The target was a DUF2958 domain-containing protein from Archaea.

Target sequence: MKIPKLYETEETSLEDKMIYQKWELPHVGFYWLIAEYDPNNRLAFGYANLNDDEMAEWGYINIDELEENDAVPVDDWKPVKFGEIER

Starting nanobody, numbered sequentially along its chain: EVQLVESGGGLVQPGGSLRLSCTASGMDFSDYHMGWYRQAPGNQRELAATISRDGSTTYADSVKGRFTISRDKNTVYLQMNSLKPEDTAVYYCHLGNLDMSIPLRFYWGQGTQVTVSS

Backbone model:
Amino acid sequence: MKIPKLYETEETSLEDKMIYQKWELPHVGFYWLIAEYDPNNRLAFGYANLNDDEMAEWGYINIDELEENDAVPVDDWKPVKFGEIER
Amino acid sequence: EVQLVESGGGLVQPGGSLRLSCTASGMDFSDYHMGWYRQAPGNQRELAATISRDGSTTYADSVKGRFTISRDKNTVYLQMNSLKPEDTAVYYCHLGNLDMSIPLRFYWGQGTQVTVSS
Repeated sequence: MKIPKLYETEETSLEDKMIYQKWELPHVGFYWLIAEYDPNNRLAFGYANLNDDEMAEWGYINIDELEENDAVPVDDWKPVKFGEIER
Repeated sequence: EVQLVESGGGLVQPGGSLRLSCTASGMDFSDYHMGWYRQAPGNQRELAATISRDGSTTYADSVKGRFTISRDKNTVYLQMNSLKPEDTAVYYCHLGNLDMSIPLRFYWGQGTQVTVSS
């Protein structure tokens, strides 16, 4: 399934955005939910939670930085609306 | 270049106290999420405490009531009281930017050893 490019879902509310990938840093409790991705820049737009539910926030995510820090994509992720994800 | 320098670790007897500090340089980190994580030999790195840019804190259950995280500008502190042998670990500071207007960045320190032993 093709992930939308950056800004392609700009008119969709955050709750209604589809999440196409989840990344996590195992055992540390960091995770990222990816809604948009530009393969040319390896820049994503998504939700980041760094062990702090109150500061968890949507933002731009550098995939190279995730990989450099040993974050891994969750296997067999099924696209789902952000608002339907239990957080 | 961004650098994180931890200090304050060492050897202490059970029931003792230590204060860790981590100073970040290379830019202004006042808007960053900050935290302390720890890793004992043979174990995975785990959360100890976090502090948000507005001062809100979160603690692992194992340290609640004994550890206090605080921050001042580019420095994050961990006051560790009533230390137990099971608190023995390398402690790492972490800074992360969750600002929607710029790409996500996060940094780890090199670690400081805390050993609680008689």

All structures and binding outcomes below were computed, and none was measured.

The first variant combined binder swaps H33L in CDR1 and L104Q in CDR3. H33 had contacted target D52 and hydrogen-bonded to the target's L50 backbone, while L104 lay against target W32. The pair was predicted to boost binding and became the template. L33 nestled against target L50, D52 and M55, and Q104 made a backbone hydrogen bond with target Y60. Either the added nonpolar contact or the backbone pairing may have helped.

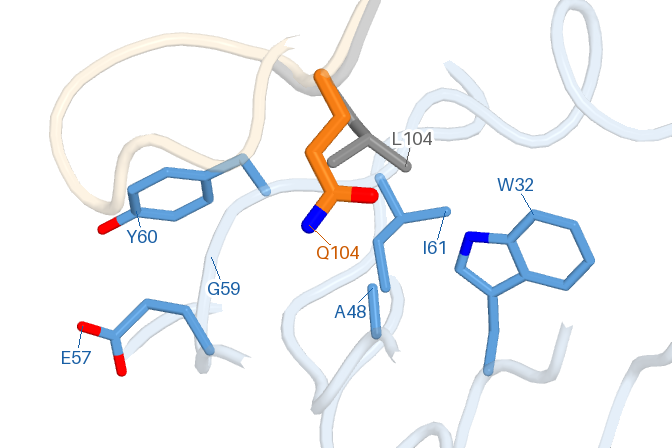
L104Q near target W32, Y60 and I61, with the old side chain gray, the new one orange and target residues blue. Only one of the repeated predictions is pictured each time, with dashes for its possible hydrogen bonds; the description keeps to bonds found in a majority of the models.

M100R replaced a CDR3 methionine that rested on target F45, E57 and W58. The computed effect was favorable, and the swap was kept. R100 gave up the aromatic contacts but formed a salt bridge with target E57, suggesting that charge pairing was worth more here.

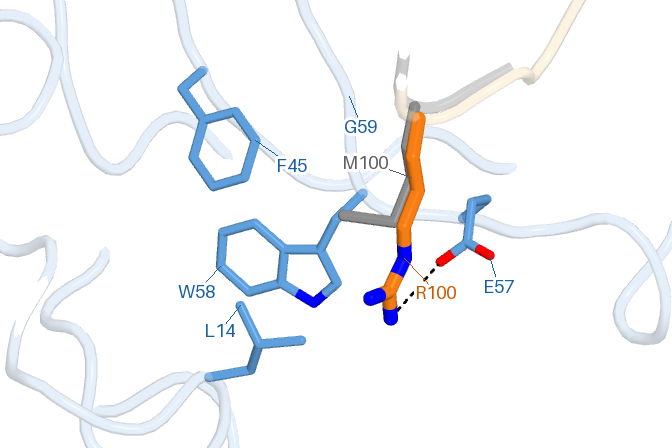
M100R with target F45, E57 and W58.

S52Y and S56R altered CDR2, where S52 touched target M55 and S56 hydrogen-bonded to target E54. The modelled grip loosened greatly. No reliable pose emerged, though the larger side chains may have crowded a surface that serines fitted.

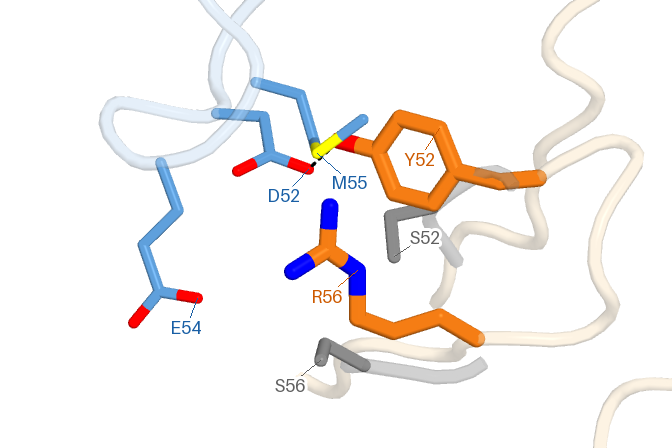
S52Y and S56R with target D52, E54 and M55.

L98H and Q104A changed CDR3, where L98 contacted target L50 and M55, and Q104 paired with the target's Y60 backbone. The predicted effect was strongly unfavorable, and the binder could not be placed with confidence. Polar histidine may have suited the nonpolar patch poorly, although the swaps were not separated.

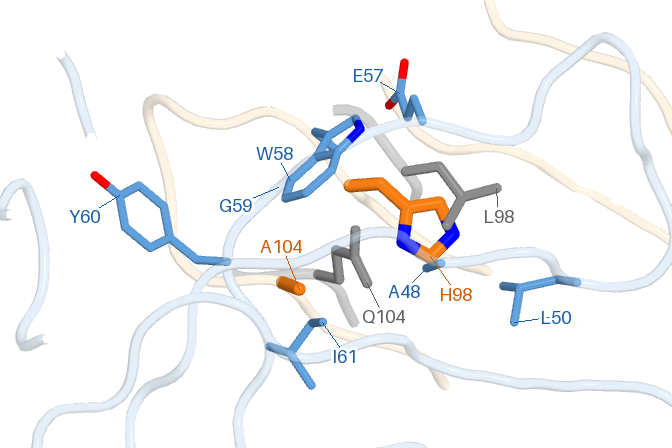
L98H and Q104A with target L50, Y60 and I61.

D31L, L33Y, D99N and I102L came together. L33 sat against target L50, D52 and M55, whereas D31, D99 and I102 only grazed target M55, G59 and Y60, respectively. The variant performed far worse than the template in the prediction, with no dependable pose. Tyrosine at the closely packed position 33 was a plausible cause.

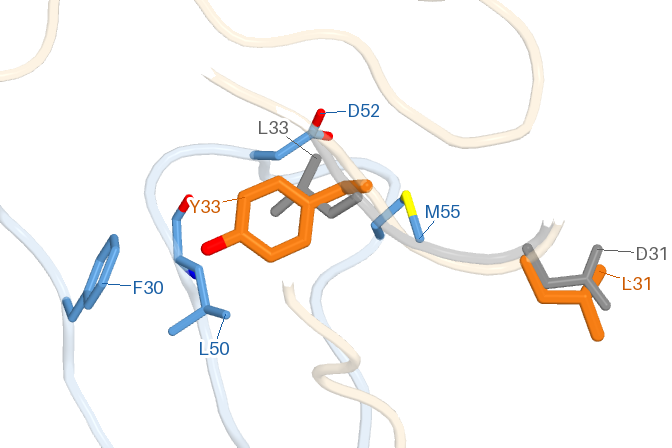
L33Y and D31L, laid onto the template's pose, with target F30, L50, D52 and M55.

L33Y was next paired with R53A in CDR2, replacing two residues that both touched target M55. A much weaker binder was predicted. The pose was again uncertain, consistent with tyrosine being too bulky, though R53A may have contributed.

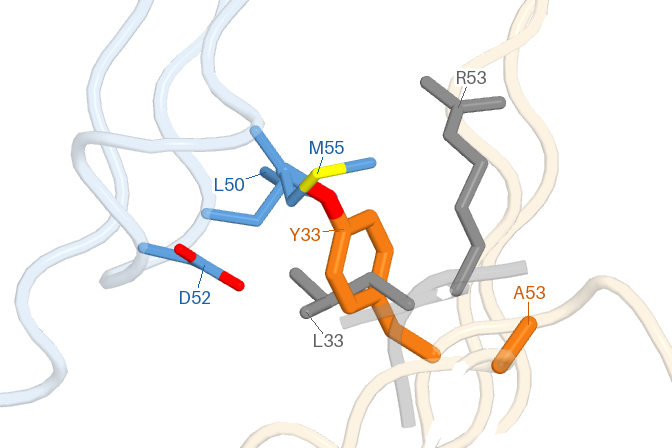
L33Y and R53A with target L50, D52 and M55.

T50G and R105S removed a CDR2 contact with target N51 and a CDR3 salt bridge to target E65. The pair appeared to compromise modelled binding severely. G50 made no lasting contact, S105 merely brushed target E65, and binder L98 lost target M55. Both smaller residues probably left the interface less well supported.

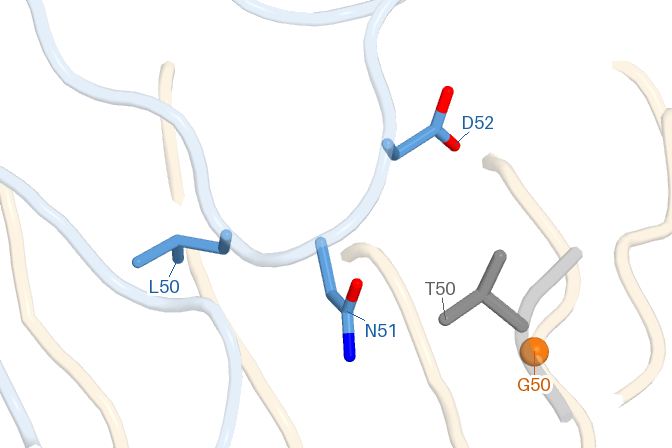
T50G with target L50, N51 and D52.

S52W, R53V, S56K and R100M replaced the binder's serine and arginine on target M55, its hydrogen-bond partner for target E54, and its salt-bridge partner for target E57. The prediction was highly unfavorable and gave no trustworthy pose. Reversing the helpful M100R probably cost something, and CDR2 crowding may have added to it.

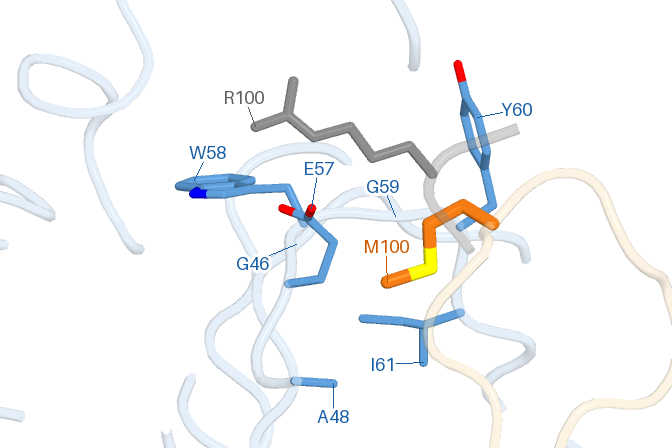
R100M, laid onto the template's pose, with target E57, W58 and G59.

I102E changed a CDR3 residue that scarcely reached target Y60. The computed grip stayed about the same, and the swap was not kept. Glutamate was equally peripheral, which probably explained the indifference to charge.

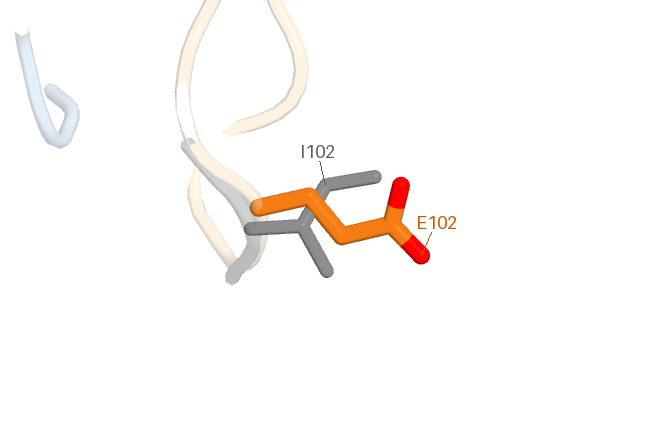
I102E, with no target residue close enough to be drawn.

R53S, D54G, N97L and S101D spanned CDR2 and CDR3. R53 touched target M55, D54 lay near the like-charged target E54, and N97 and S101 had no stable contacts. The predicted effect was favorable, and all four entered the template. S53 still touched target M55, D101 grazed target Y60, and G54 and L97 made no steady contact. Relief of repulsion by D54G was a plausible but unisolated explanation. The gain came despite losing the salt bridge between binder R105 and target E65.

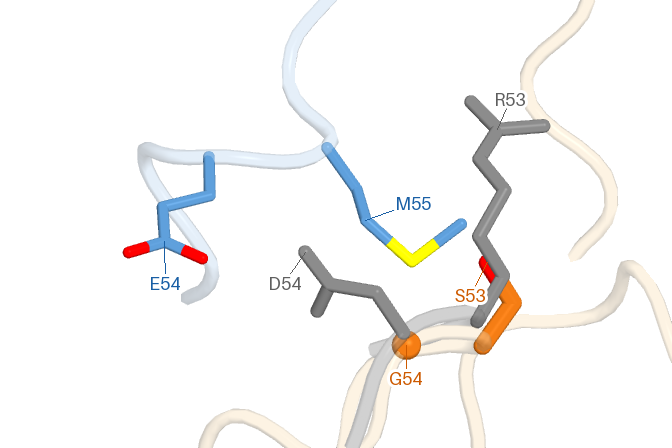
R53S and D54G with target E54 and M55.

P103W and F106K altered CDR3, where P103 leaned on target Y60 and F106 on target W32, E65 and N69. Predicted binding fell far below the template's, with no convincing pose. Lysine probably could not replace the ring against target W32, and losing proline may have disturbed the loop.

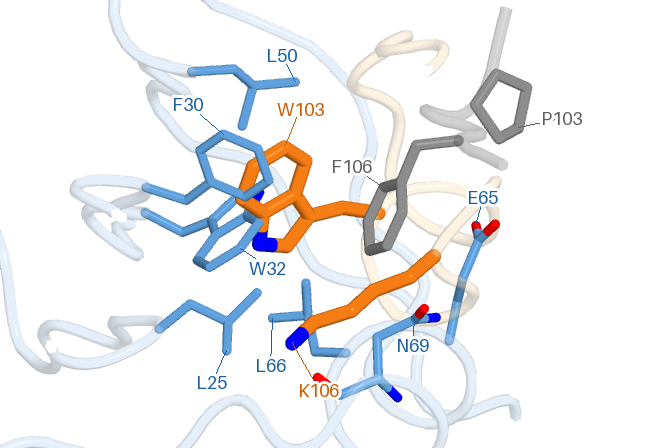
F106K and P103W, laid onto the template's pose, with target F30, W32, E65 and N69.

F106W alone enlarged the binder ring lying against target W32, E65 and N69. An about equally good binder was predicted, and the template stood. W106 kept those neighbors, added target L66 and hydrogen-bonded to target N69. The site apparently accepted either aromatic without rewarding the extra contacts.

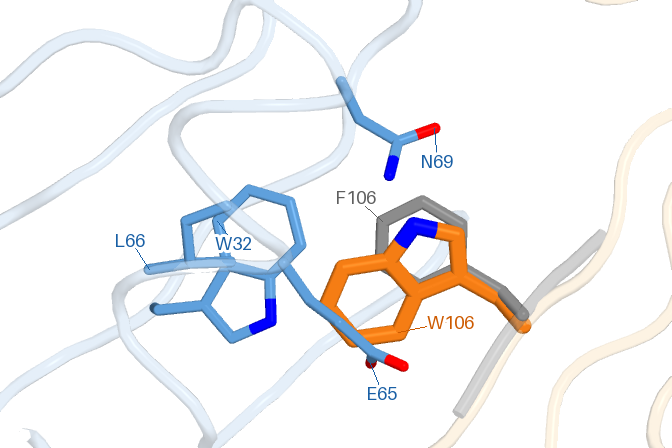
F106W with target W32, E65, L66 and N69.

D101V and Q104V replaced an aspartate that skimmed target Y60 and a glutamine hydrogen-bonded to target W32 and the Y60 backbone. The swaps appeared to weaken computed binding. V101 stayed peripheral, while V104 kept the backbone bond but lost the bond to target W32, suggesting a role for glutamine's polar side chain.

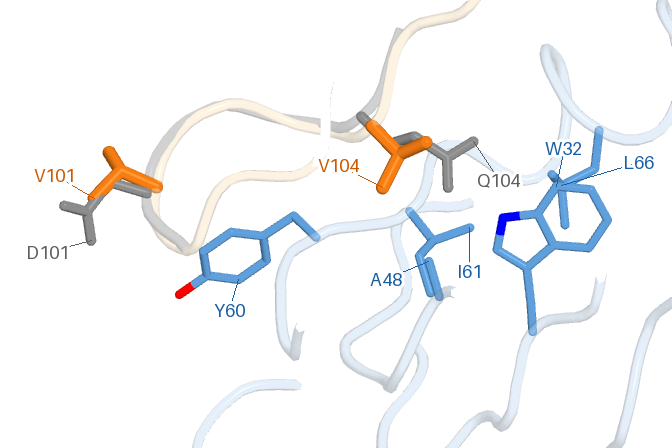
Q104V and D101V with target W32, Y60 and I61.

L33M and T50R changed the leucine on target L50, D52 and M55 and a threonine lightly touching target L50, N51 and D52. The modelled effect was strongly unfavorable. R50 gained a salt bridge to target D52, but M33 lost that neighbor, and binder framework residues Y37 and L47 lost their contacts with target N51. The long arginine may have displaced these framework contacts.

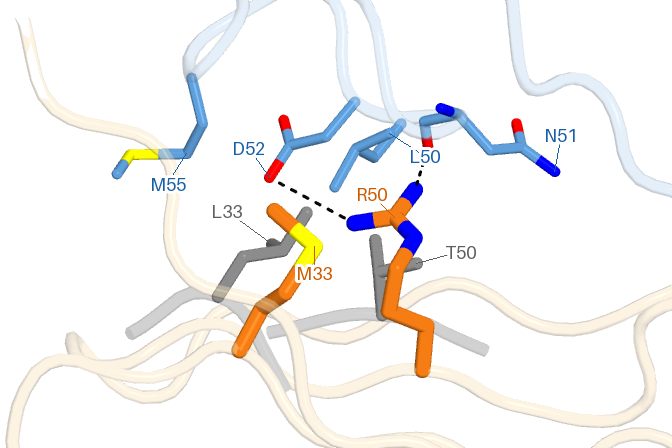
L33M and T50R with target L50, N51, D52 and M55.

I51Y, S53H, D101Y and F106W were combined. I51 and D101 grazed target D52 and Y60, S53 touched target M55, and F106 lay against target W32, E65 and N69. The predicted grip loosened. The new residues kept those neighbors, but binder R45 lost target V28 and binder P103 lost target Y60. Because F106W alone had been neutral, the other enlargements were the likelier cause.

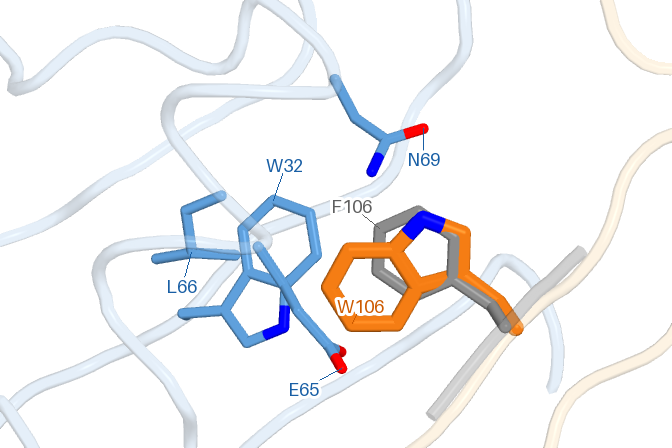
F106W with target W32, E65, L66 and N69.

Y32F and L33A altered CDR1, where Y32 brushed target M55 and L33 contacted target L50, D52 and M55. The computed effect was unfavorable. F32 remained marginal, A33 reached only target D52, and binder S52 and S53 lost target M55. Alanine was probably too short to cover the nonpolar patch.

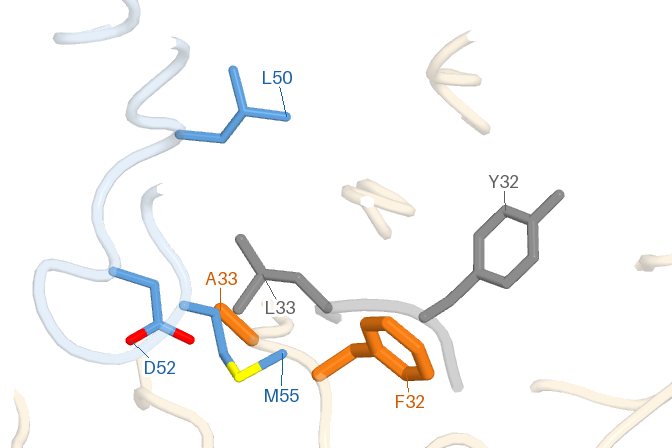
L33A and Y32F with target L50, D52 and M55.

L33F, T50A, P103T and R105Y replaced that same leucine, the threonine near target N51, the proline on target Y60 and an arginine now barely reaching target E65. The variant fared far worse than the template in the model and had no reliable pose. This fitted a poor tolerance for large rings at binder position 33, without isolating it.

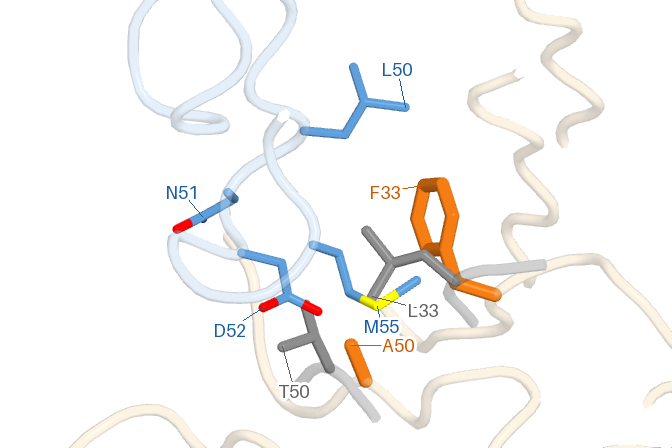
L33F and T50A with target L50, N51, D52 and M55.

D99K and I102E changed CDR3, where D99 skimmed target W58, G59 and Y60, and I102 had no lasting contact. A stronger binder was predicted, and both swaps were kept. K99 lightly touched target E57, W58 and G59, while binder D101 and E102 formed backbone hydrogen bonds with target W58 and Y60, respectively. I102E had been neutral on an earlier template, so lysine near the acidic target E57, alone or with E102, may have helped align the loop with this strand.

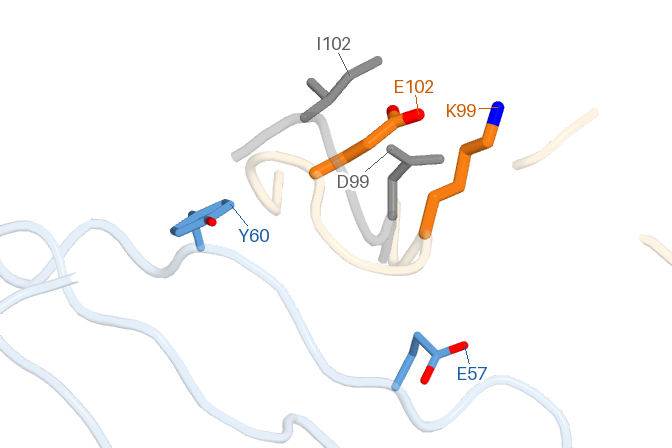
D99K and I102E with target E57 and Y60.

That variant was the best overall, carrying H33L, R53S, D54G, N97L, D99K, M100R, S101D, I102E and L104Q. It was predicted to bind far better than the starting nanobody, with a confidently modelled interface.

Final sequence: EVQLVESGGGLVQPGGSLRLSCTASGMDFSDYLMGWYRQAPGNQRELAATISSGGSTTYADSVKGRFTISRDKNTVYLQMNSLKPEDTAVYYCHLGLLKRDEPQRFYWGQGTQVTVSS

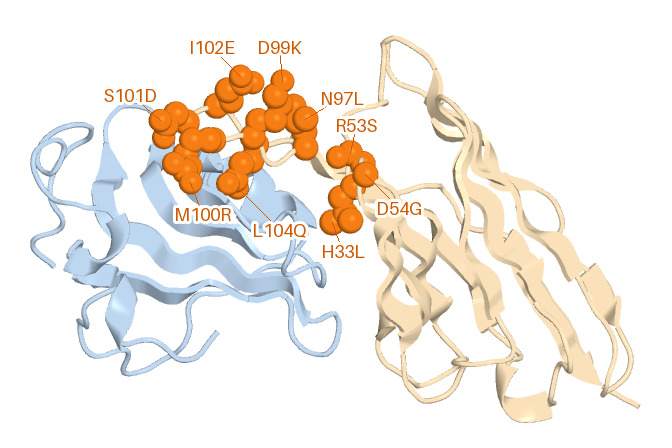
The final complex, with the target pale blue, the binder pale orange and side chains that differ from the start shown as orange spheres.

Overall, the predictions favored leucines at binder positions 33 and 98 beside target L50 and M55, and an aromatic at 106 against target W32. Binder Y37, H94 and W108, never varied, covered target F30, with Y37 also hydrogen-bonding to target N51. Along the target strand from E57 to I61, the predictions favored arginine at binder position 100 for the salt bridge, glutamine at 104, and backbone pairing through 101, 102 and 104. Near target E54, they favored a positive or uncharged setting that retained binder S56 and dropped binder D54.

Changes to avoid, inferred mostly from combined swaps, were large aromatics or alanine at binder position 33, bulky residues at 52 and 56, replacement of T50, and loss of the ring at 106. A new salt bridge was not expected to help when the binder's contacts with target N51 were lost in exchange.